The target is a TetR family transcriptional regulator from Pandoraea.

Target sequence: MPTPHDSCLTERHLILFAKIVRSFAGYERLIDDAAITLSKADPTCFSLLTRGNDFRARRTMLLDVLRQVDYPMDRYDRISAQLLIPYTYSMLLHDIVHSEWTRHVPSNGIQPAWIFRCAPSVLPVRDWSDTGVEDPLPRSADEYSYTLEQLETVADTLSEGRRDFAAYLLAAGLLCATP

Starting minibinder sequence: MSPSSEALEMLFKIHKLYREIQKIMSSKDFNENASDEDKEEVYDLLREIMKLNDEYYFKLWGFR

Predicted starting complex, target first:
Amino acid sequence: MPTPHDSCLTERHLILFAKIVRSFAGYERLIDDAAITLSKADPTCFSLLTRGNDFRARRTMLLDVLRQVDYPMDRYDRISAQLLIPYTYSMLLHDIVHSEWTRHVPSNGIQPAWIFRCAPSVLPVRDWSDTGVEDPLPRSADEYSYTLEQLETVADTLSEGRRDFAAYLLAAGLLCATP
Amino acid sequence: MSPSSEALEMLFKIHKLYREIQKIMSSKDFNENASDEDKEEVYDLLREIMKLNDEYYFKLWGFR
């Protein structure tokens, strides 16, 4: 059994991870509410059909619903843009939920441990060590690191973006109307 | 600074600018008083920012 989170994850790291996870949960609820409103779906049925979706699947679903109902293009562009921030950091969310973390000494940060255990499903089709080319990607596996300051910025950006998205959806009449 | 840190710091700047643009687009003054030409320019800027974000997203996570 690994014990590494005590070796590199501080209380501050854990607080920031929790904030990031909570912001994604908020985004997902907002996406679901908008999709239910647009599609006129039964909320219980919708929840059952979608509860296995990750963030990227939920984002795609909302954008597809918007296209299906011919939502005005300027508003479609606004919603697509509002989802840019969580889309950008969805890979970090995946690592927070599914990965152990190790110390990255050069940056004085942390990085997901899968990098060192070789998770081939997350690497390019070619094994980089096989190529012999000056491909920076083996180094980019080394460069999957995050300082506390960077994690604070990500957490703040996601929290503020979620609030902005909620405000936009409310103004657009897309939050789920309960009778 | 490593290439992944540089890309991440660029994404932070892009997100700051993006959020300022979204504030402008949501303001009462912009929605009530901006000309159609000004509105189109702001929407064009938003689209350019999303394209730039894709570049730095790819630099940071594109091989995953």

All structures and outcomes here are predicted rather than measured, and real binding may differ.

The first variant changes binder methionine 50 to phenylalanine and tryptophan 61 to histidine, and the predicted consequence is a large loss of binding. Originally, Met50 rests against the target's Ser80, Ala81 and Leu84, while Trp61 contacts Thr88, Tyr89, Met91 and Tyr144 and hydrogen-bonds to Tyr146. The variant cannot be placed reliably, and neither substitution can be blamed individually.

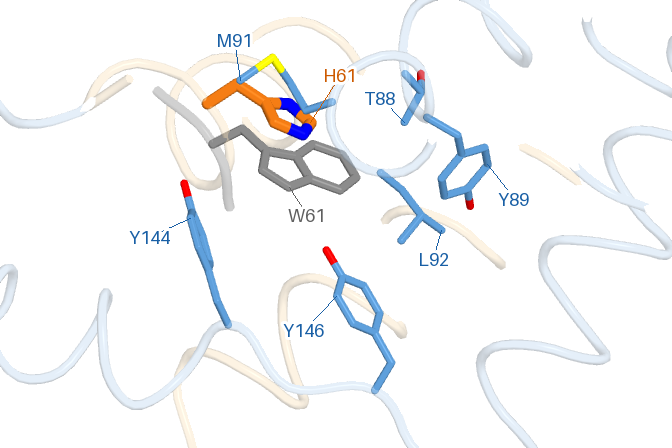
Tryptophan 61 (gray) to histidine (orange), overlaid on the incumbent's pose, with target residues including Thr88, Met91 and Tyr144 in blue. The close-ups each come from a single predicted structure, whose polar contacts are dashed; the text follows the consensus of the predictions, so the two can differ.

With binder leucine 60 to phenylalanine in place, predicted binding falls sharply. Leu60 only grazes target Tyr144, yet the variant has no convincing bound arrangement. The contacts do not explain this sensitivity.

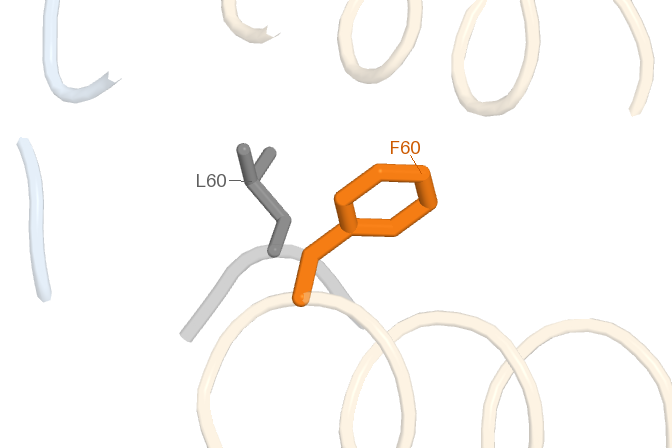
Leucine 60 to phenylalanine, overlaid, with no target residue close enough to draw.

Changing arginine 19 to glutamine in the binder is expected to lower affinity greatly. Arg19 forms salt bridges with the target's Glu160 and Asp164. Glutamine is polar but neutral, and the variant docks uncertainly, suggesting that this acidic patch needs a positive partner.

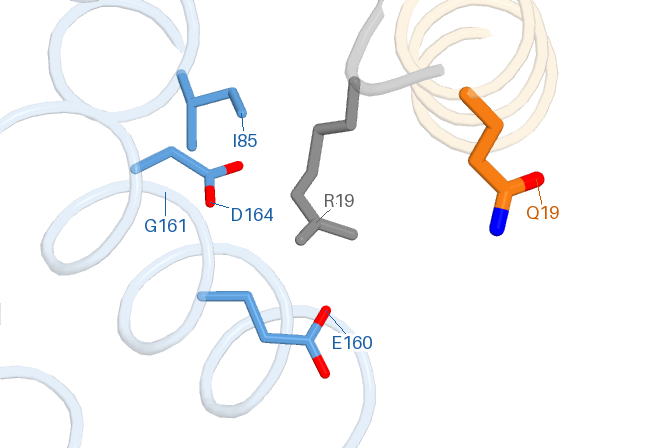
Arginine 19 to glutamine, superimposed beside target Glu160 and Asp164.

By the prediction, binder glutamate 9 to aspartate appears to compromise binding. Glu9 hydrogen-bonds to target Gln150, which Asp9 scarcely reaches. Since the charge is preserved, the loss probably reflects a side chain one methylene too short.

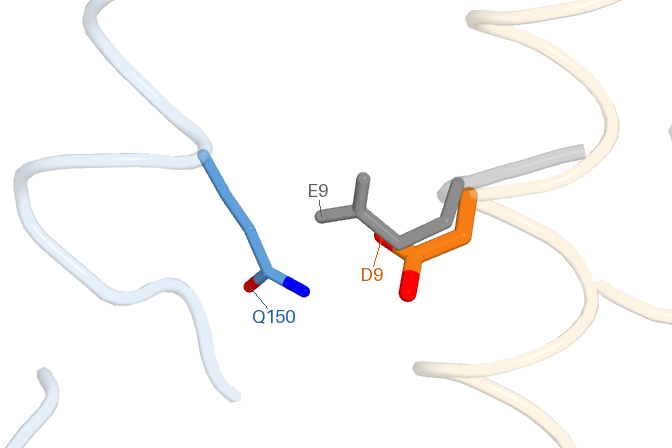
Glutamate 9 to aspartate beside target Gln150.

The binder carrying serine 5 to aspartate falls far short of the incumbent in modelled binding. The Ser5 hydrogen bond to target Gln150 fades to a marginal contact, and binder Leu8 loses its packing against target Tyr146. A short, charged side chain here may unsettle the neighbouring stretch of the first helix.

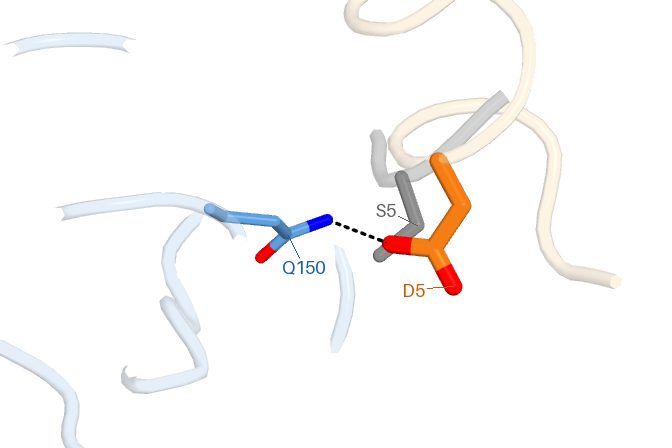
Serine 5 to aspartate beside target Gln150.

For binder serine 2 to threonine, the computed effect on complex formation is negligible. Ser2, in the amino-terminal loop, touches target Glu143, and threonine reaches Asp142 as well. Extra contact at this edge seems to be worth little, and the starting design remains the incumbent.

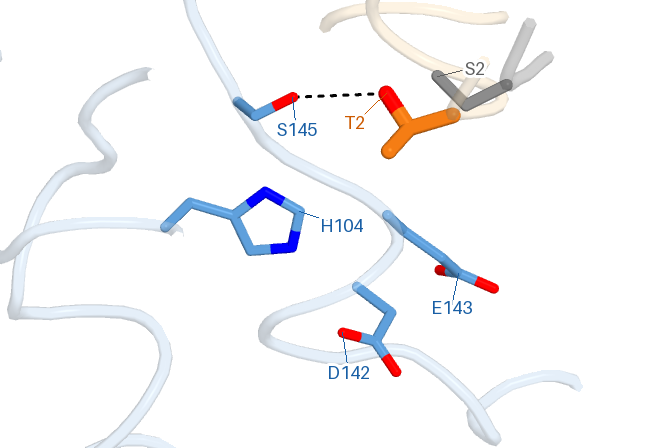
Serine 2 to threonine near target Asp142 and Glu143.

With binder serine 5 to glutamine in place, predicted binding rises. The hydrogen bond to target Gln150 gives way to one with Ser145, in a target loop. A long, neutral amide plausibly reaches a partner less accessible to serine or aspartate. This variant becomes the incumbent.

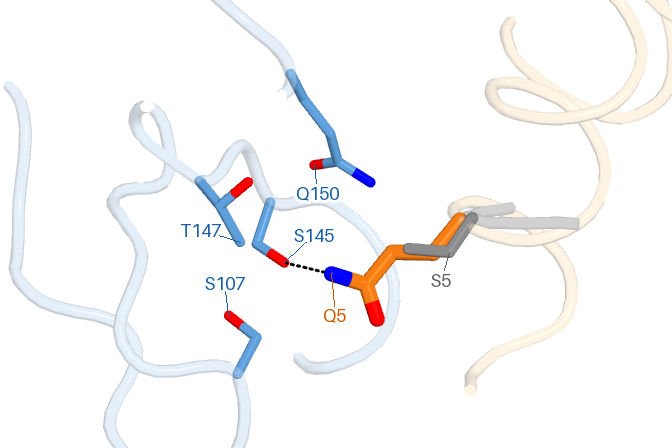
Serine 5 to glutamine near target Ser145 and Gln150.

Changing serine 4 to glutamine and leucine 60 to phenylalanine in the binder is expected to lower affinity severely. In the incumbent, Ser4 and Leu60 merely brush target Glu143 and Tyr144, respectively. The variant has no dependable placement. Phe60 is suspect from its earlier result, while the effect of Gln4 is unresolved.

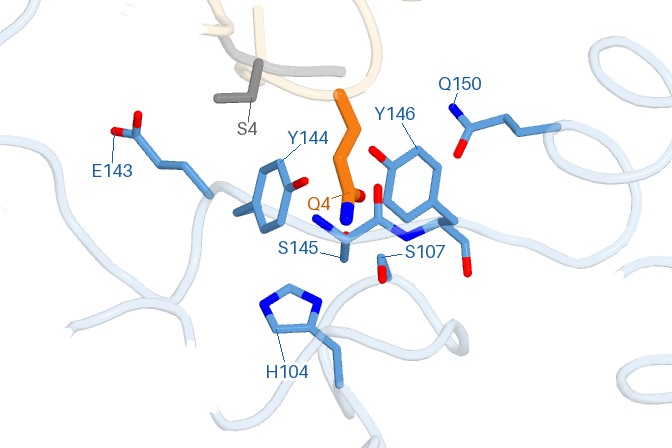
Serine 4 to glutamine, overlaid near target Glu143, Tyr144 and Ser145.

Modelled alone on the new incumbent, binder leucine 60 to phenylalanine again appears to compromise binding badly. Leucine's contact with target Tyr144 is slight, but no credible complex survives its replacement. This substitution suffices for a large loss, perhaps because the rigid ring is hard to accommodate.

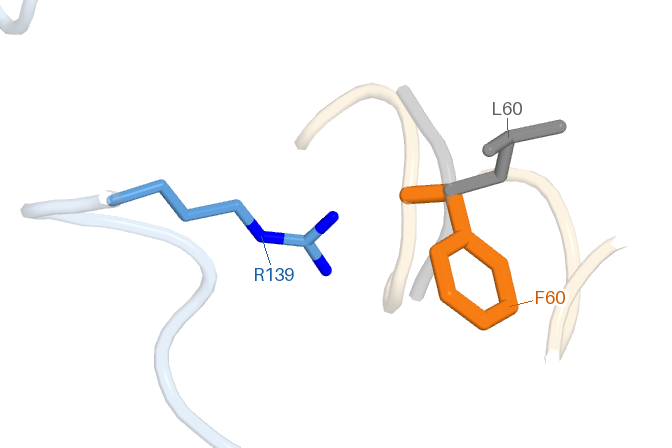
Leucine 60 to phenylalanine, superimposed near target Arg139.

The binder carrying tryptophan 61 to asparagine greatly underperforms the incumbent in predicted binding. Trp61, at the end of the third helix, lies against target Thr88, Tyr89, Met91 and Tyr144, hydrogen-bonding to the last. With asparagine the docking is uncertain, probably because a small amide cannot replace the broad indole surface.

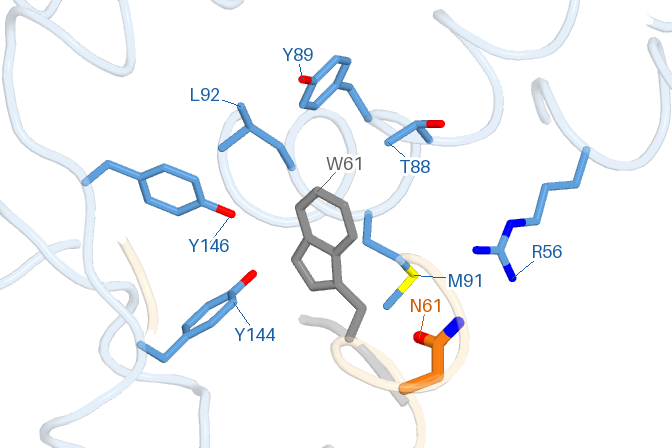
Tryptophan 61 to asparagine, overlaid among target Thr88, Tyr89, Met91 and Tyr144.

The predicted consequence of binder tyrosine 57 to glutamate is a large loss in complex formation. Tyr57 sits against the target's Tyr87 and Thr88 and hydrogen-bonds to Arg56. Although glutamate could in principle pair with that arginine, no reliable complex emerges, which suggests that the ring's packing matters more.

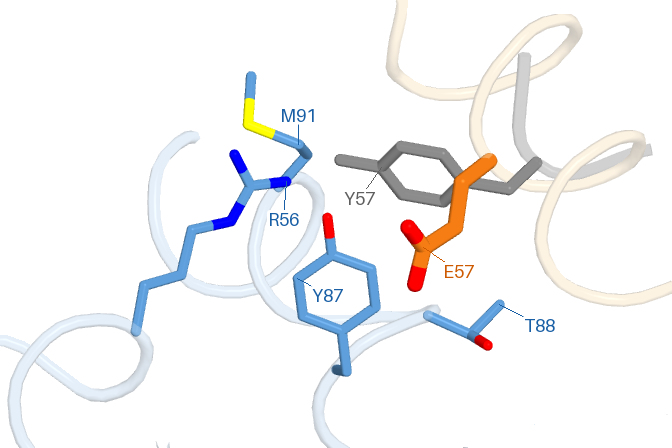
Tyrosine 57 to glutamate, superimposed beside target Arg56, Tyr87 and Thr88.

With binder tyrosine 18 to serine in place, computed binding falls steeply. Tyr18 covers target Ala81 and Ile85 and hydrogen-bonds to the backbone of Ala81 and Gln82. Serine hardly meets Ala81, and the binder shifts on the target, presumably because too little bulk remains between the helices.

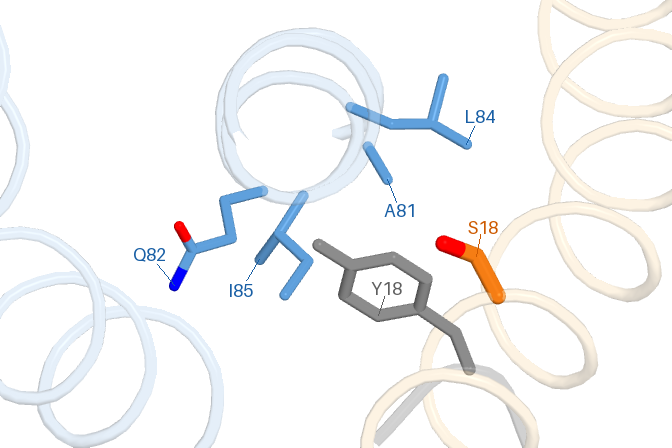
Tyrosine 18 to serine near target Ala81, Gln82 and Ile85.

Changing lysine 23 to histidine and glycine 62 to alanine in the binder is expected to lower affinity drastically. Neither original residue touches the target consistently, so the contacts do not explain why the variant's placement becomes doubtful. The loop after Trp61 may need glycine's backbone freedom, but the two substitutions cannot be separated.

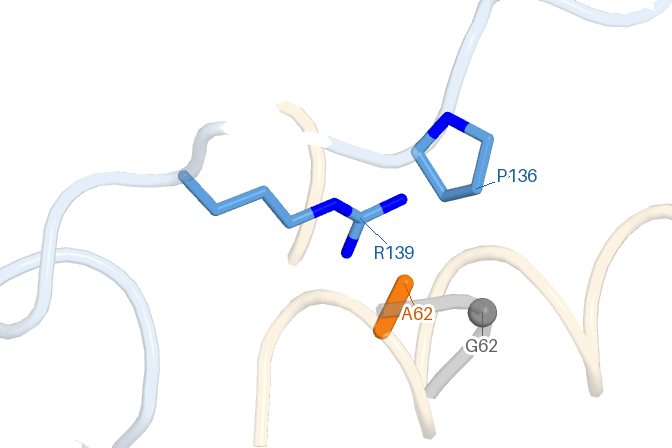
Glycine 62 to alanine, overlaid near target Pro136 and Arg139.

In the model, changing binder tyrosine 18 to isoleucine and phenylalanine 58 to glycine appears to boost binding. Ile18 keeps contact with target Ala81 without tyrosine's hydrogen bonds, and Gly58 gives up packing against target Trp128. Elsewhere, binder Leu8 gains contact with target Tyr89, His15 gains a hydrogen bond to target Thr88, and the Gln22 backbone gains one to target Arg78. The first helix may therefore seat better, though neither substitution can be credited alone. Both pass into the new incumbent.

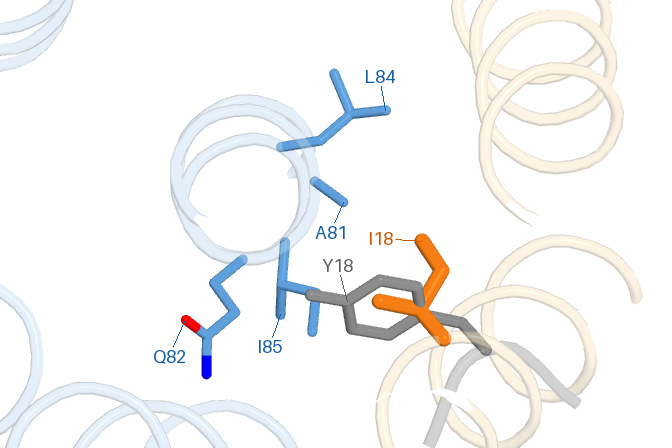
Tyrosine 18 to isoleucine near target Ala81, Gln82 and Ile85.

The binder carrying tyrosine 43 to methionine and phenylalanine 63 to glycine lags far behind the incumbent in predicted binding. Tyr43 lies against target Asp74 and Arg78 and hydrogen-bonds to Asp74, whereas Phe63 only skims target Glu143 and Tyr144. The variant has no trustworthy bound arrangement. Losing tyrosine's ring and hydroxyl is a plausible cause, although a more flexible tail could also contribute.

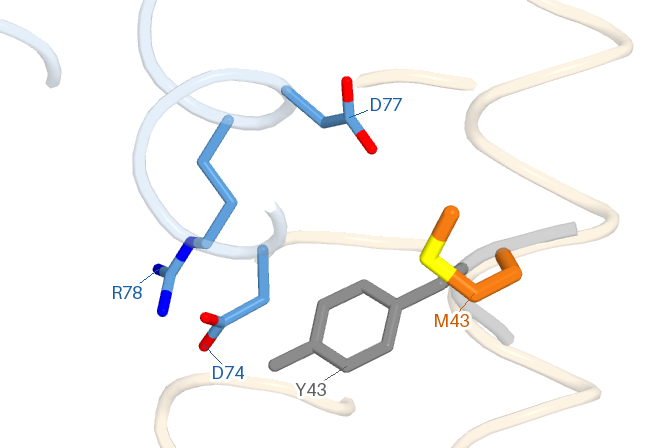
Tyrosine 43 to methionine, superimposed beside target Asp74, Asp77 and Arg78.

Binder isoleucine 24 to threonine makes essentially no difference to computed complex formation. Neither side chain has a lasting contact with the target. Binder Arg64 loses its salt bridge to target Asp95 and its packing against Met91 and Trp114, hinting that these terminal contacts are dispensable. The incumbent keeps Ile24.

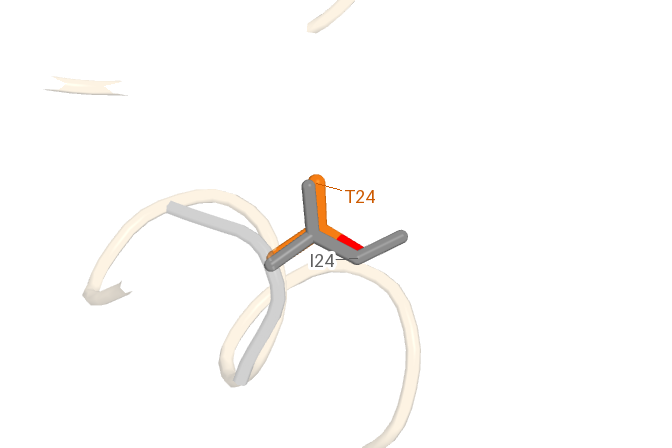
Isoleucine 24 to threonine, with no target residue near enough to show.

With binder phenylalanine 12 to glutamate and tyrosine 57 to threonine in place, predicted binding drops sharply. Phe12 nestles among target Tyr89, Gln150, Thr153 and Val154, and Tyr57 rests on target Tyr87 and Thr88. The variant docks unreliably, probably because it removes two rings and puts a charge against a largely nonpolar patch. Each substitution's share is unknown.

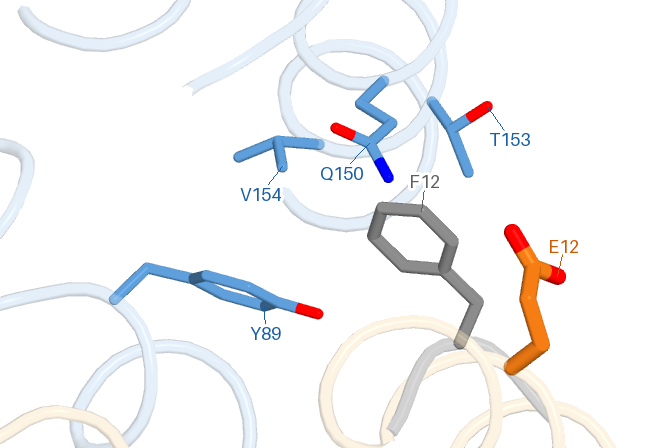
Phenylalanine 12 to glutamate, overlaid among target Tyr89, Gln150, Thr153 and Val154.

Changing glutamine 5 to asparagine and isoleucine 18 to threonine in the binder is expected to lower affinity greatly. Gln5 hydrogen-bonds to target Ser145 and leans on Gln150, while Ile18 meets target Ala81. No convincing complex emerges. A shorter reach at position 5 and less nonpolar bulk at 18 would both fit the earlier variants, and either could be responsible.

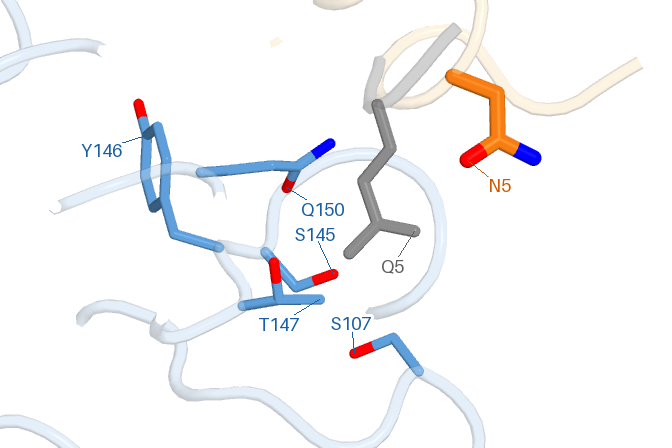
Glutamine 5 to asparagine, superimposed near target Ser145 and Gln150.

The best design overall carries serine 5 to glutamine, tyrosine 18 to isoleucine and phenylalanine 58 to glycine. It is predicted to bind far better than the starting design, and its interface is modelled with confidence.

Final minibinder sequence: MSPSQEALEMLFKIHKLIREIQKIMSSKDFNENASDEDKEEVYDLLREIMKLNDEYYGKLWGFR

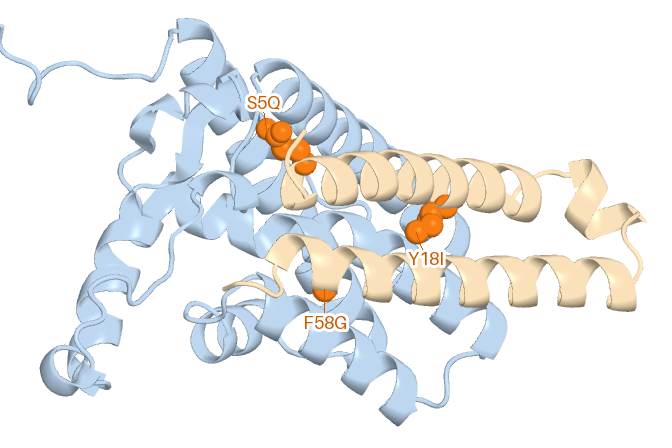
The final complex, with the target in pale blue, the binder in pale orange and the side chains that differ from the start as orange spheres.

For this target, the predictions favor a nonpolar face on the binder's first and third helices, bordered by polar side chains long enough to reach their partners. Single substitutions support large aromatics at binder positions 57 and 61, around target Thr88, and bulk at 18, against target Ala81, where isoleucine serves in the company of Gly58. They also support a positive charge at 19 for target Glu160 and Asp164, glutamate at 9 for target Gln150, and glutamine at 5 for target Ser145. Binder Phe12, Tyr43 and Met50 seem worth keeping, though the evidence comes from paired substitutions, while Leu8, His15 and Gln22 make extensive but untested contacts. The predictions disfavor shortening the polar side chains at 5 and 9, neutralizing Arg19, placing small or charged residues at the packing positions, and putting phenylalanine at 60.